# Substitutions in a nanobody against thioredoxin

Target, thioredoxin: MPTVELTKDNFEETVTGSEIVLIDFWAAWCGPCRMFGPVYEKAAARHSDIVFGKVDTEAQPELAGAFQISSIPTLMAVRDRTVLYSQPGALPPQALEDLIGRIRAVDMDDVRRQAAGSRGAK

Starting nanobody (numbered sequentially, not by an antibody scheme): EVQLVESGGGLVQPGGSLTLSCAASGSTFSIYLMAWYRQAPGKKRELVAGINRNGITVYMDSVKGRFTISRDNAKNSVYLQMNSLRAEDTAVYYCAAKDLGATRMKYWGQGTLVTVSS

A model of the two together, with the target as the first chain:
């Protein structure tokens, strides 16, 4: 599956329309971002059930600002509209595969219970 | 046109710290992508750190956690705080800038030498 350009116009529908969405925050001037691109594209081909999104932070400053992106590359993983991973830095291929495996293995019932507790703990 | 002048280079011991400054002249500093590059003898010039107009940064892997780029738009200045310096950080450091849409850095300073040696 090819990667998907994410913009302020399609971001919400993409995140709500798929169970798992990865997001690569990048820019063309960012050397490490360009080196990560092929790794990300290869993973997208192996995981057709996951949306591999890319946010060009130069073209999408509102999206980058909304997620408080301060350093690029940044990789984010969203499952069931919940951010499960958000870290600056590119991953080598095996680390990206390991991350994906961890995202798939998350107990989303436990995540929902923790989120409910946080809302109740005013 | 933008002119860039680096300062703050010098001789420092391994494990030491140094702050580089880049003063920019020109009316459009606040919209430029700013970066530090370095060139060691016999090597190609390489990006060390960059920061866009919105404060989003990038770092090369070997300097992450040790170097910090920042900008001060009121002073038209960009800084590189370098901590935990190593011999391999020895290089001429260049401040660079580009405007929106450019694919390569358009403006370059003359460089400031950093030498890390005991």
């Amino acid at each position: 599956m090819p990667t998907v350009e994410l913009t302020k116009d399609n971001f919400e529908e993409t995140v709500t329309g798929s169970e798992i969405v990865l997001i690569d925050f990048w820019a063309a001037w960012c050397g490490p971002c360009r080196m990560f691109g092929p790794v990300y594209e290869k993973a997208a081909a192996r995981h057709s059930d996951i949306v591999f999104g890319k946010v060009d932070t130069e073209a999408q400053p509102e999206l980058a600002g909304a997620f408080q992106i301060s350093s690029i590359p940044t990789l984010m993983a969203v499952r069931d509209r919940t951010v499960l991973y958000s870290q600056p830095g590119a991953l080598p291929p095996q680390a990206l595969e390991d991350l994906i495996g961890r995202i798939r293995a998350v107990d989303m019932d436990d995540v929902r219970r923790q989120a409910a507790g946080s809302r109740g703990a005013k | 046109e933008v002119q860039l002048v680096e300062s703050g280079g010098g001789l420092v011991q391994p494990g030491g710290s140094l702050t580089l400054s880049c003063a920019a002249s020109g009316s459009t500093f606040s919209i430029y992508l700013m970066a530090w590059y370095r060139q060691a003898p016999g090597k190609k010039r390489e990006l060390v750190a960059g920061i866009n107009r919105n404060g989003i940064t990038v770092y090369m892997d070997s300097v992450k956690g040790r170097f910090t780029i920042s900008r001060d738009n009121a002073k038209n200045s960009v800084y590189l705080q370098m901590n935990s310096l190593r011999a391999e950080d020895t290089a001429v450091y260049y401040c660079a800038a580009k405007d929106l849409g450019a694919t390569r850095m358009k403006y370059w300073g003359q460089g400031t030498l950093v030498t890390v040696s005991s």

All structures and binding outcomes here are computed predictions, not laboratory measurements.

## 1. I56N/V58W

Carrying I56N/V58W in CDR2, the binder is predicted to bind less well than the starting design, which remains the incumbent. Originally, binder I56 packs against target T57 and I72, and binder V58 against target W29, C30, P32 and I72. The mutant has no reliable pose. Either added polarity at 56 or added bulk at 58 could disturb this largely nonpolar patch.

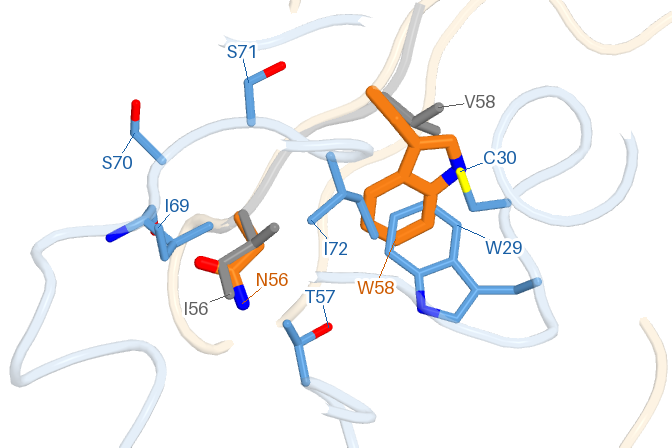
I56N/V58W laid onto the earlier pose, with old side chains gray, new ones orange, and target residues including W29, T57 and I72 blue. Each close-up shows one of several predicted models, with close polar atoms joined by dashes; a bond that most other predictions lack is treated as absent in the text.

## 2. V58M

Predicted binding with V58M improves, and this mutant becomes the incumbent. Methionine keeps valine's contacts with target W29, C30 and P32 but gives up target I72, while the binder's framework residue M60 now meets target P32. A longer, flexible side chain may settle more easily where the target's loop runs into a helix.

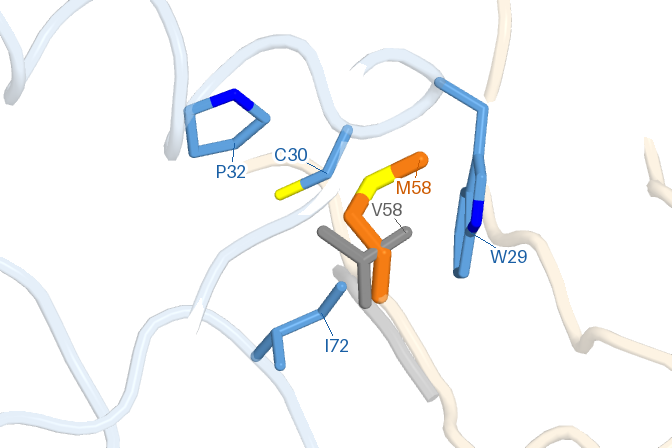
V58M beside target W29, C30, P32 and I72.

## 3. I56G

The binder with I56G is a far weaker predicted hit than the incumbent. Isoleucine rests against target T57, S71 and I72, whereas with glycine the binder cannot be placed confidently. Removing the side chain probably costs that packing and may also loosen CDR2.

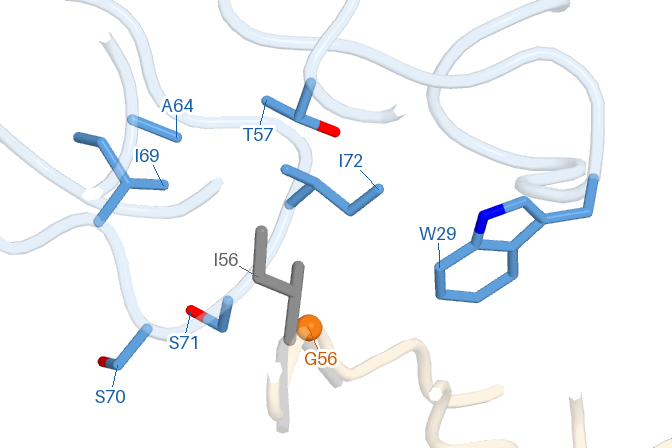
I56G laid onto the earlier pose, near target T57, I69, S71 and I72.

## 4. T57Q

Carrying T57Q, the binder improves in predicted binding and takes over as incumbent. This CDR2 position keeps its backbone hydrogen bonds to the backbone of target S70 and I72. Threonine's side-chain bond to the target S70 backbone gives way to packing against target S71. Glutamine's reach may help, although that packing does not persist in later designs.

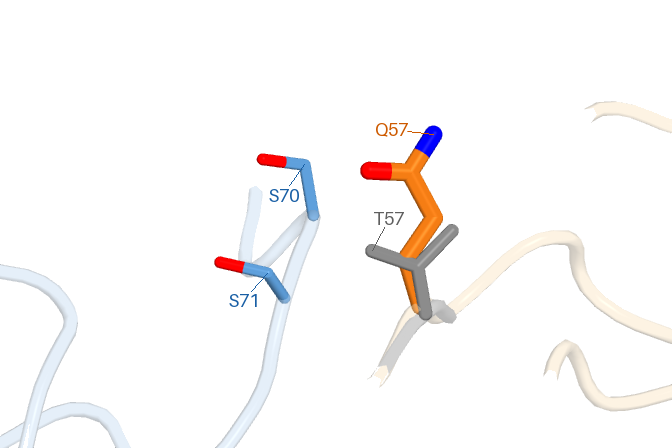
T57Q beside target S70 and S71.

## 5. M58F

Modelled binding with M58F worsens sharply. Methionine lies against target W29, C30 and P32, but phenylalanine yields no trustworthy pose. Together with the earlier tryptophan mutant, this suggests that the site accepts an aliphatic chain more readily than a rigid ring.

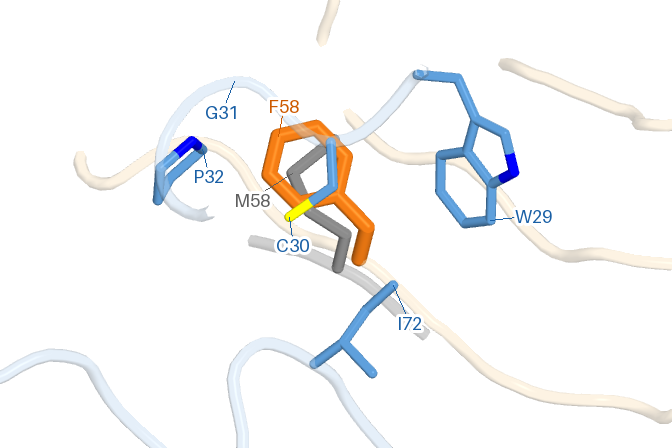
M58F beside target W29, C30, G31, P32 and I72.

## 6. I51W

The binder with I51W is predicted to be a much weaker hit than the incumbent. Binder I51, in CDR2, only grazes target W29, yet the mutant has no dependable placement. So small a contact does not explain the loss; tryptophan may instead distort the nanobody beneath the loop.

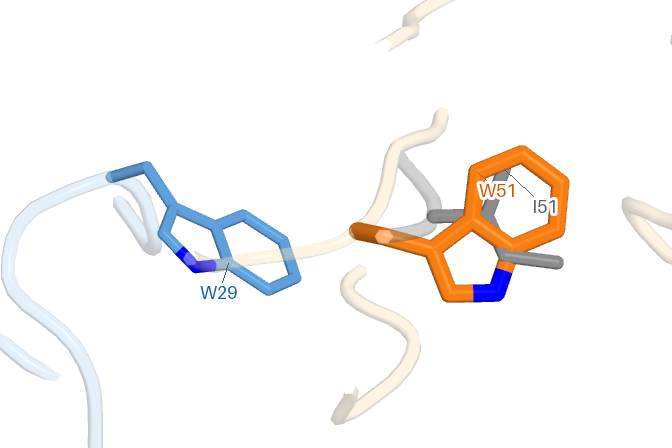
I51W laid onto the earlier pose, near target W29.

## 7. L100F

Carrying L100F in CDR3, the binder is impaired in predicted binding relative to the incumbent. Leucine packs against target E58, which phenylalanine hardly reaches. The flat ring seems to fit less well beside the glutamate, despite being larger.

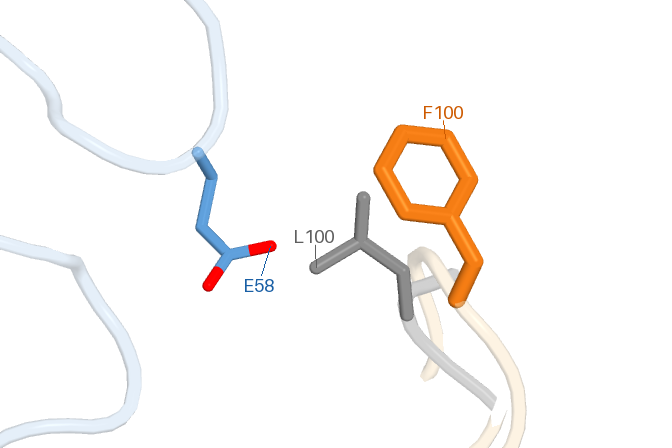
L100F beside target E58.

## 8. L33V/K98Y/A102G

Computed binding with L33V/K98Y/A102G improves, and all three substitutions are carried forward. In CDR1, valine preserves leucine's packing against target W29. In CDR3, tyrosine lies against that same tryptophan, which lysine only brushed, and glycine lightly touches target A28 and W29, where alanine had no lasting contact. A closer fit around the tryptophan is a plausible cause, but no single substitution can take the credit.

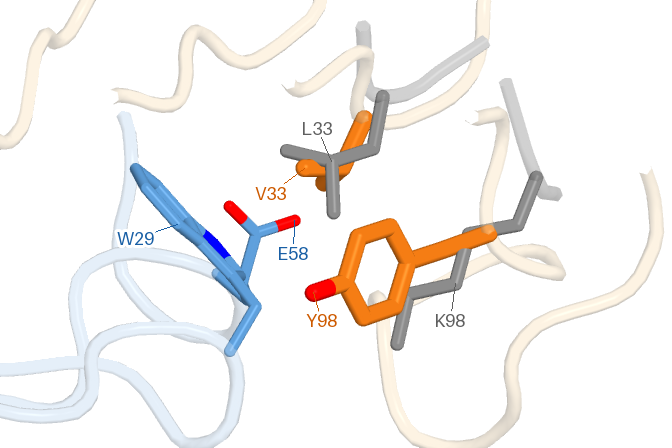
L33V and K98Y beside target W29 and E58.

## 9. G102V

The binder with G102V is a weaker predicted hit than the incumbent. Glycine's light contact with target A28 and W29 disappears, although binder L100 gains packing against target E58. A branched side chain may keep this part of CDR3 from bending close to the target.

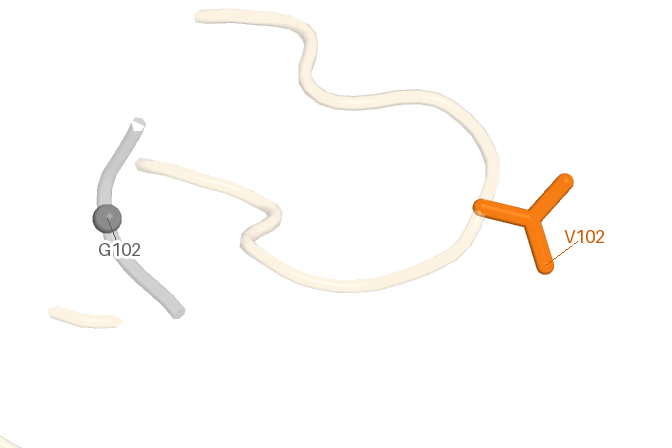
G102V, with the old binder laid onto the new pose and no target residue near enough to draw.

## 10. Y32N/N52Q/T103V

Carrying Y32N/N52Q/T103V, the binder is greatly impaired in predicted binding. Binder position 32, in CDR1, goes from no stable contact to a hydrogen bond with target E58. Binder position 52, in CDR2, still packs against target W29 but trades its bond to target E58 for bonds to target W29 and T57. Position 103, in CDR3, stays disengaged. Binder I56 and M58 also gain packing against target I69 and I72, respectively, so the contacts do not readily explain the loss.

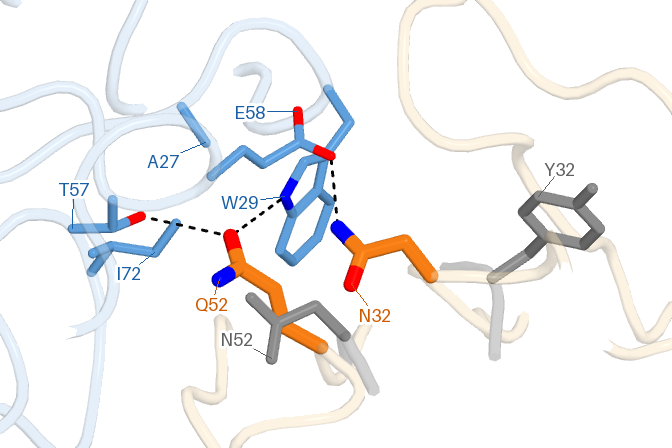
Y32N and N52Q near target W29, T57 and E58.

## 11. I51L/Y59D

Predicted binding with I51L/Y59D worsens. Both positions lie in CDR2: leucine skims target W29 as isoleucine did, while aspartate loses tyrosine's faint contact with target P32. These small differences leave the cause unclear, and either substitution might alter how the loop is supported.

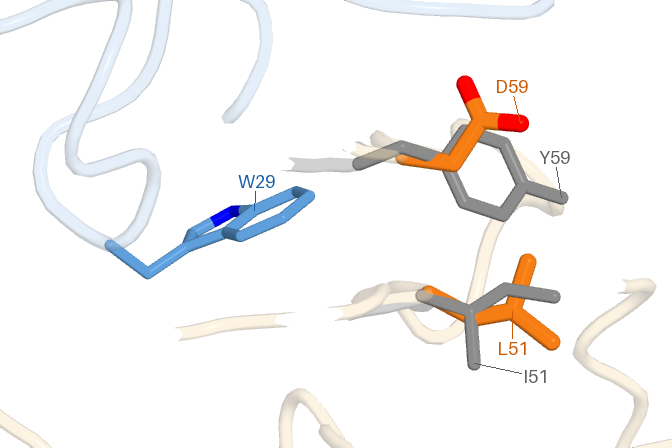
I51L/Y59D near target W29.

## 12. V33F/I56D/Q57I

The binder with V33F/I56D/Q57I is computed to be a far weaker hit than the incumbent. Beforehand, binder V33 meets target W29, binder I56 covers target T57, S71 and I72, and binder Q57 pairs with the backbone of target S70 and I72. No convincing pose remains afterwards. Burying a charge at 56 or crowding the tryptophan from 33 could be responsible, but the effects cannot be separated.

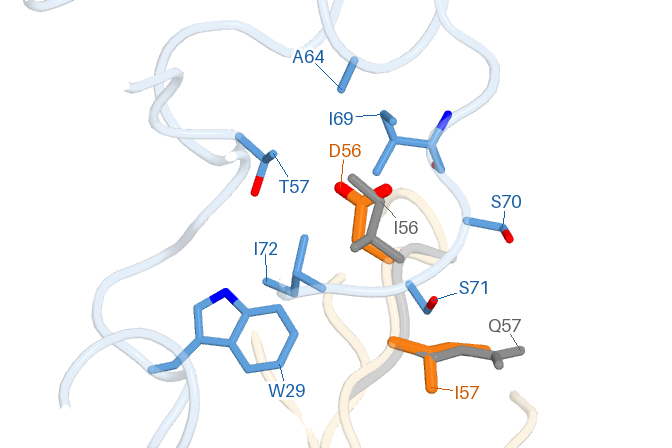
I56D and Q57I laid onto the earlier pose, near target T57, S70, S71 and I72.

## 13. N52Q

Carrying N52Q alone, the binder is expected to bind far less well than the incumbent. The longer amide again gives up the hydrogen bond to target E58 for bonds to target W29 and T57. Packing against the tryptophan remains, and binder I56 gains target I69. A reasonable inference is that these gains cannot compensate for depriving target E58 of a polar partner.

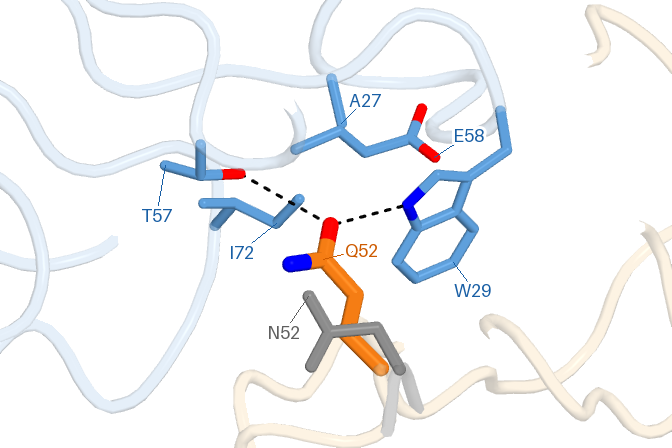
N52Q among target A27, W29, T57, E58 and I72.

## 14. V33I/I51M

Modelled binding with V33I/I51M worsens. Binder position 33 still packs against target W29, and position 51 still only grazes it. Both substitutions preserve hydrophobic character, and the contacts offer no explanation.

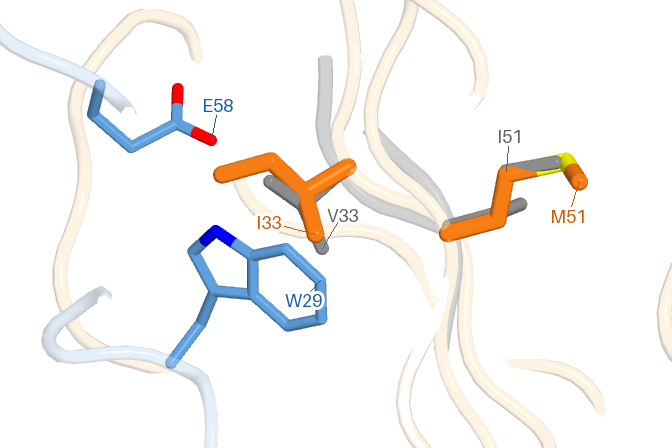
V33I/I51M near target W29 and E58.

## 15. G50K

The binder with G50K, in CDR2, is a weaker predicted hit than the incumbent. Glycine scarcely meets target W29, whereas lysine packs against it and hydrogen-bonds to its backbone; binder I56 also reaches it. The cost of confining a long, charged side chain may outweigh these new contacts.

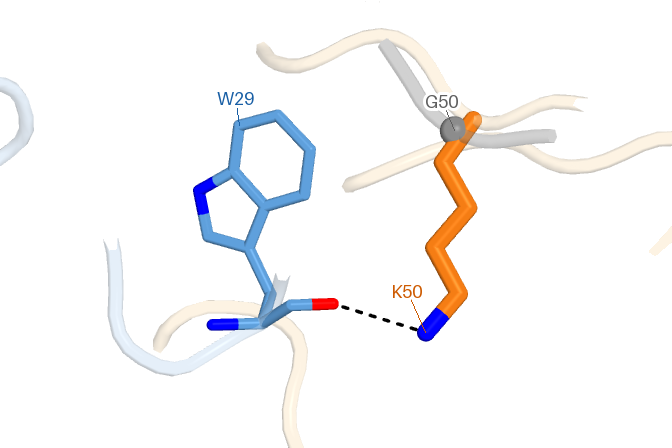
G50K beside target W29.

## 16. N52Q/Y98K

Carrying N52Q/Y98K, the binder improves in predicted binding and becomes the incumbent. Binder Q52 again bonds to target W29 and T57 in place of E58. The restored lysine packs against target W29, as tyrosine did, and adds a salt bridge to target E58. Binder Y32 and L100 also close against that glutamate, and binder I56 gains target I69.

This mutant differs from mutant 13 only at position 98, so lysine makes the difference when Q52 is present. It probably supplies the polar partner that target E58 otherwise loses.

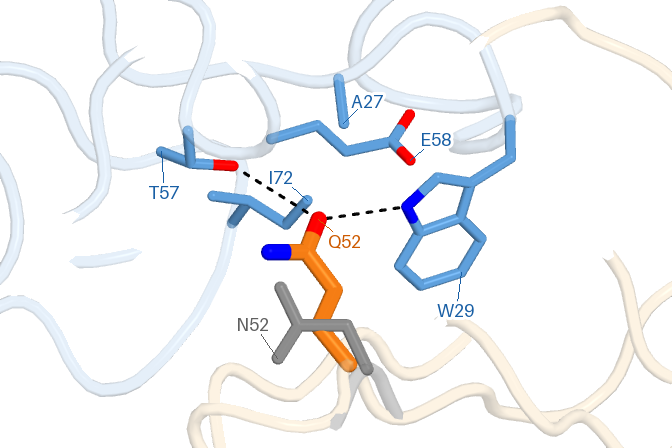
N52Q beside target A27, W29, T57, E58 and I72.

## 17. G55D

Predicted binding with G55D holds about level, and the incumbent stays. Either residue at this CDR2 position only brushes target S70, so the added charge probably remains exposed to solvent. Binder L47 gains packing against target W29 without an evident benefit.

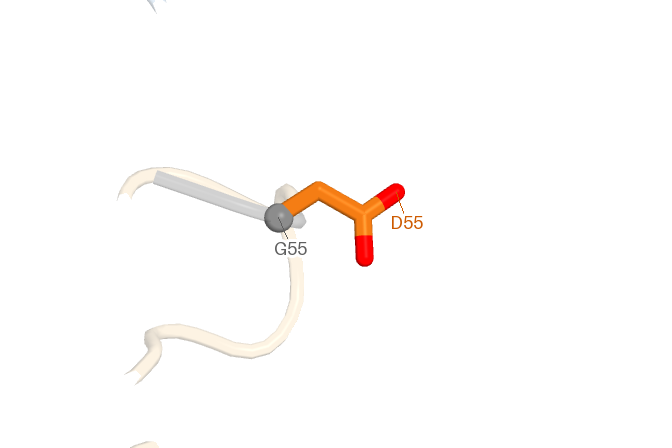
G55D, with no target residue near enough to draw.

## 18. Y32F/G102Y

The binder with Y32F/G102Y is a much weaker predicted hit than the incumbent. Beforehand, binder Y32 rests against target E58, and binder G102 skims target A28, W29 and E58. The mutant cannot be positioned reliably. Bulk at 102 would fit the result with valine, but losing the hydroxyl at 32 may also matter.

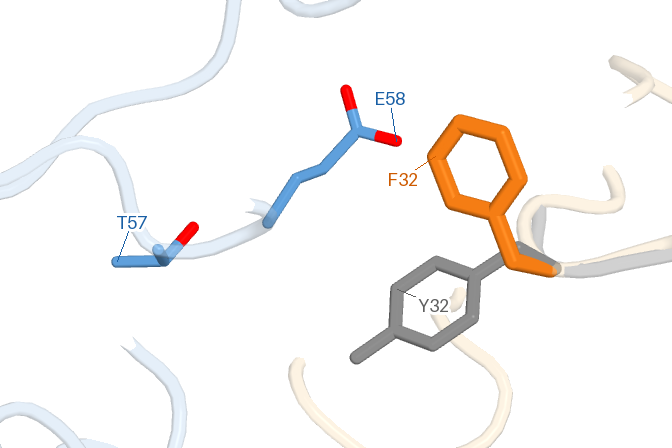
Y32F laid onto the earlier pose, near target T57 and E58.

## The final design and what the predictions favor

The best design is mutant 16, predicted to bind far better than the start and with a confidently modelled interface. It carries L33V/N52Q/T57Q/V58M/A102G, with position 98 back at lysine.

Final sequence: EVQLVESGGGLVQPGGSLTLSCAASGSTFSIYVMAWYRQAPGKKRELVAGIQRNGIQMYMDSVKGRFTISRDNAKNSVYLQMNSLRAEDTAVYYCAAKDLGGTRMKYWGQGTLVTVSS

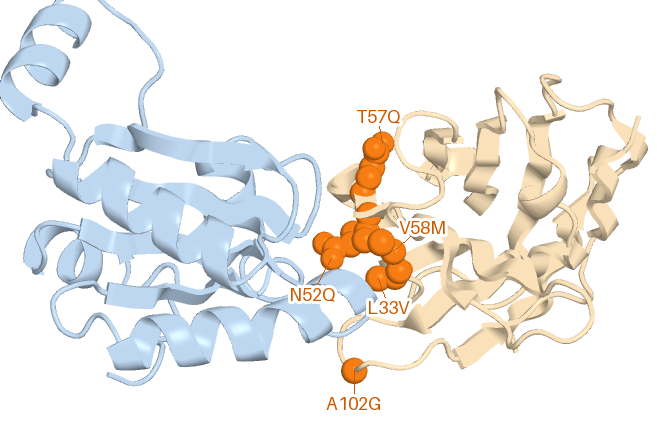
The final complex, with the target pale blue, the binder pale orange, and side chains that differ from the start as orange spheres.

The predictions favor a binder that surrounds target W29, here with V33, Q52, M58, K98 and M105, while giving target E58 a polar partner. Binder N52 can be that partner, and Q52 is favored only alongside K98 and its salt bridge.

In CDR2, they favor hydrophobic isoleucine at 56 against target T57 and the I69–I72 loop, glutamine at 57 with its backbone paired to target S70 and I72, and flexible methionine at 58 against target W29, C30 and P32.

They disfavor aromatic rings at binder positions 51, 58 and 100, glycine at 56, lysine at 50 and bulk at 102. Polar residues at 56, other replacements for I51 and enlargement of V33 also look unfavorable, though that evidence comes only from combined substitutions.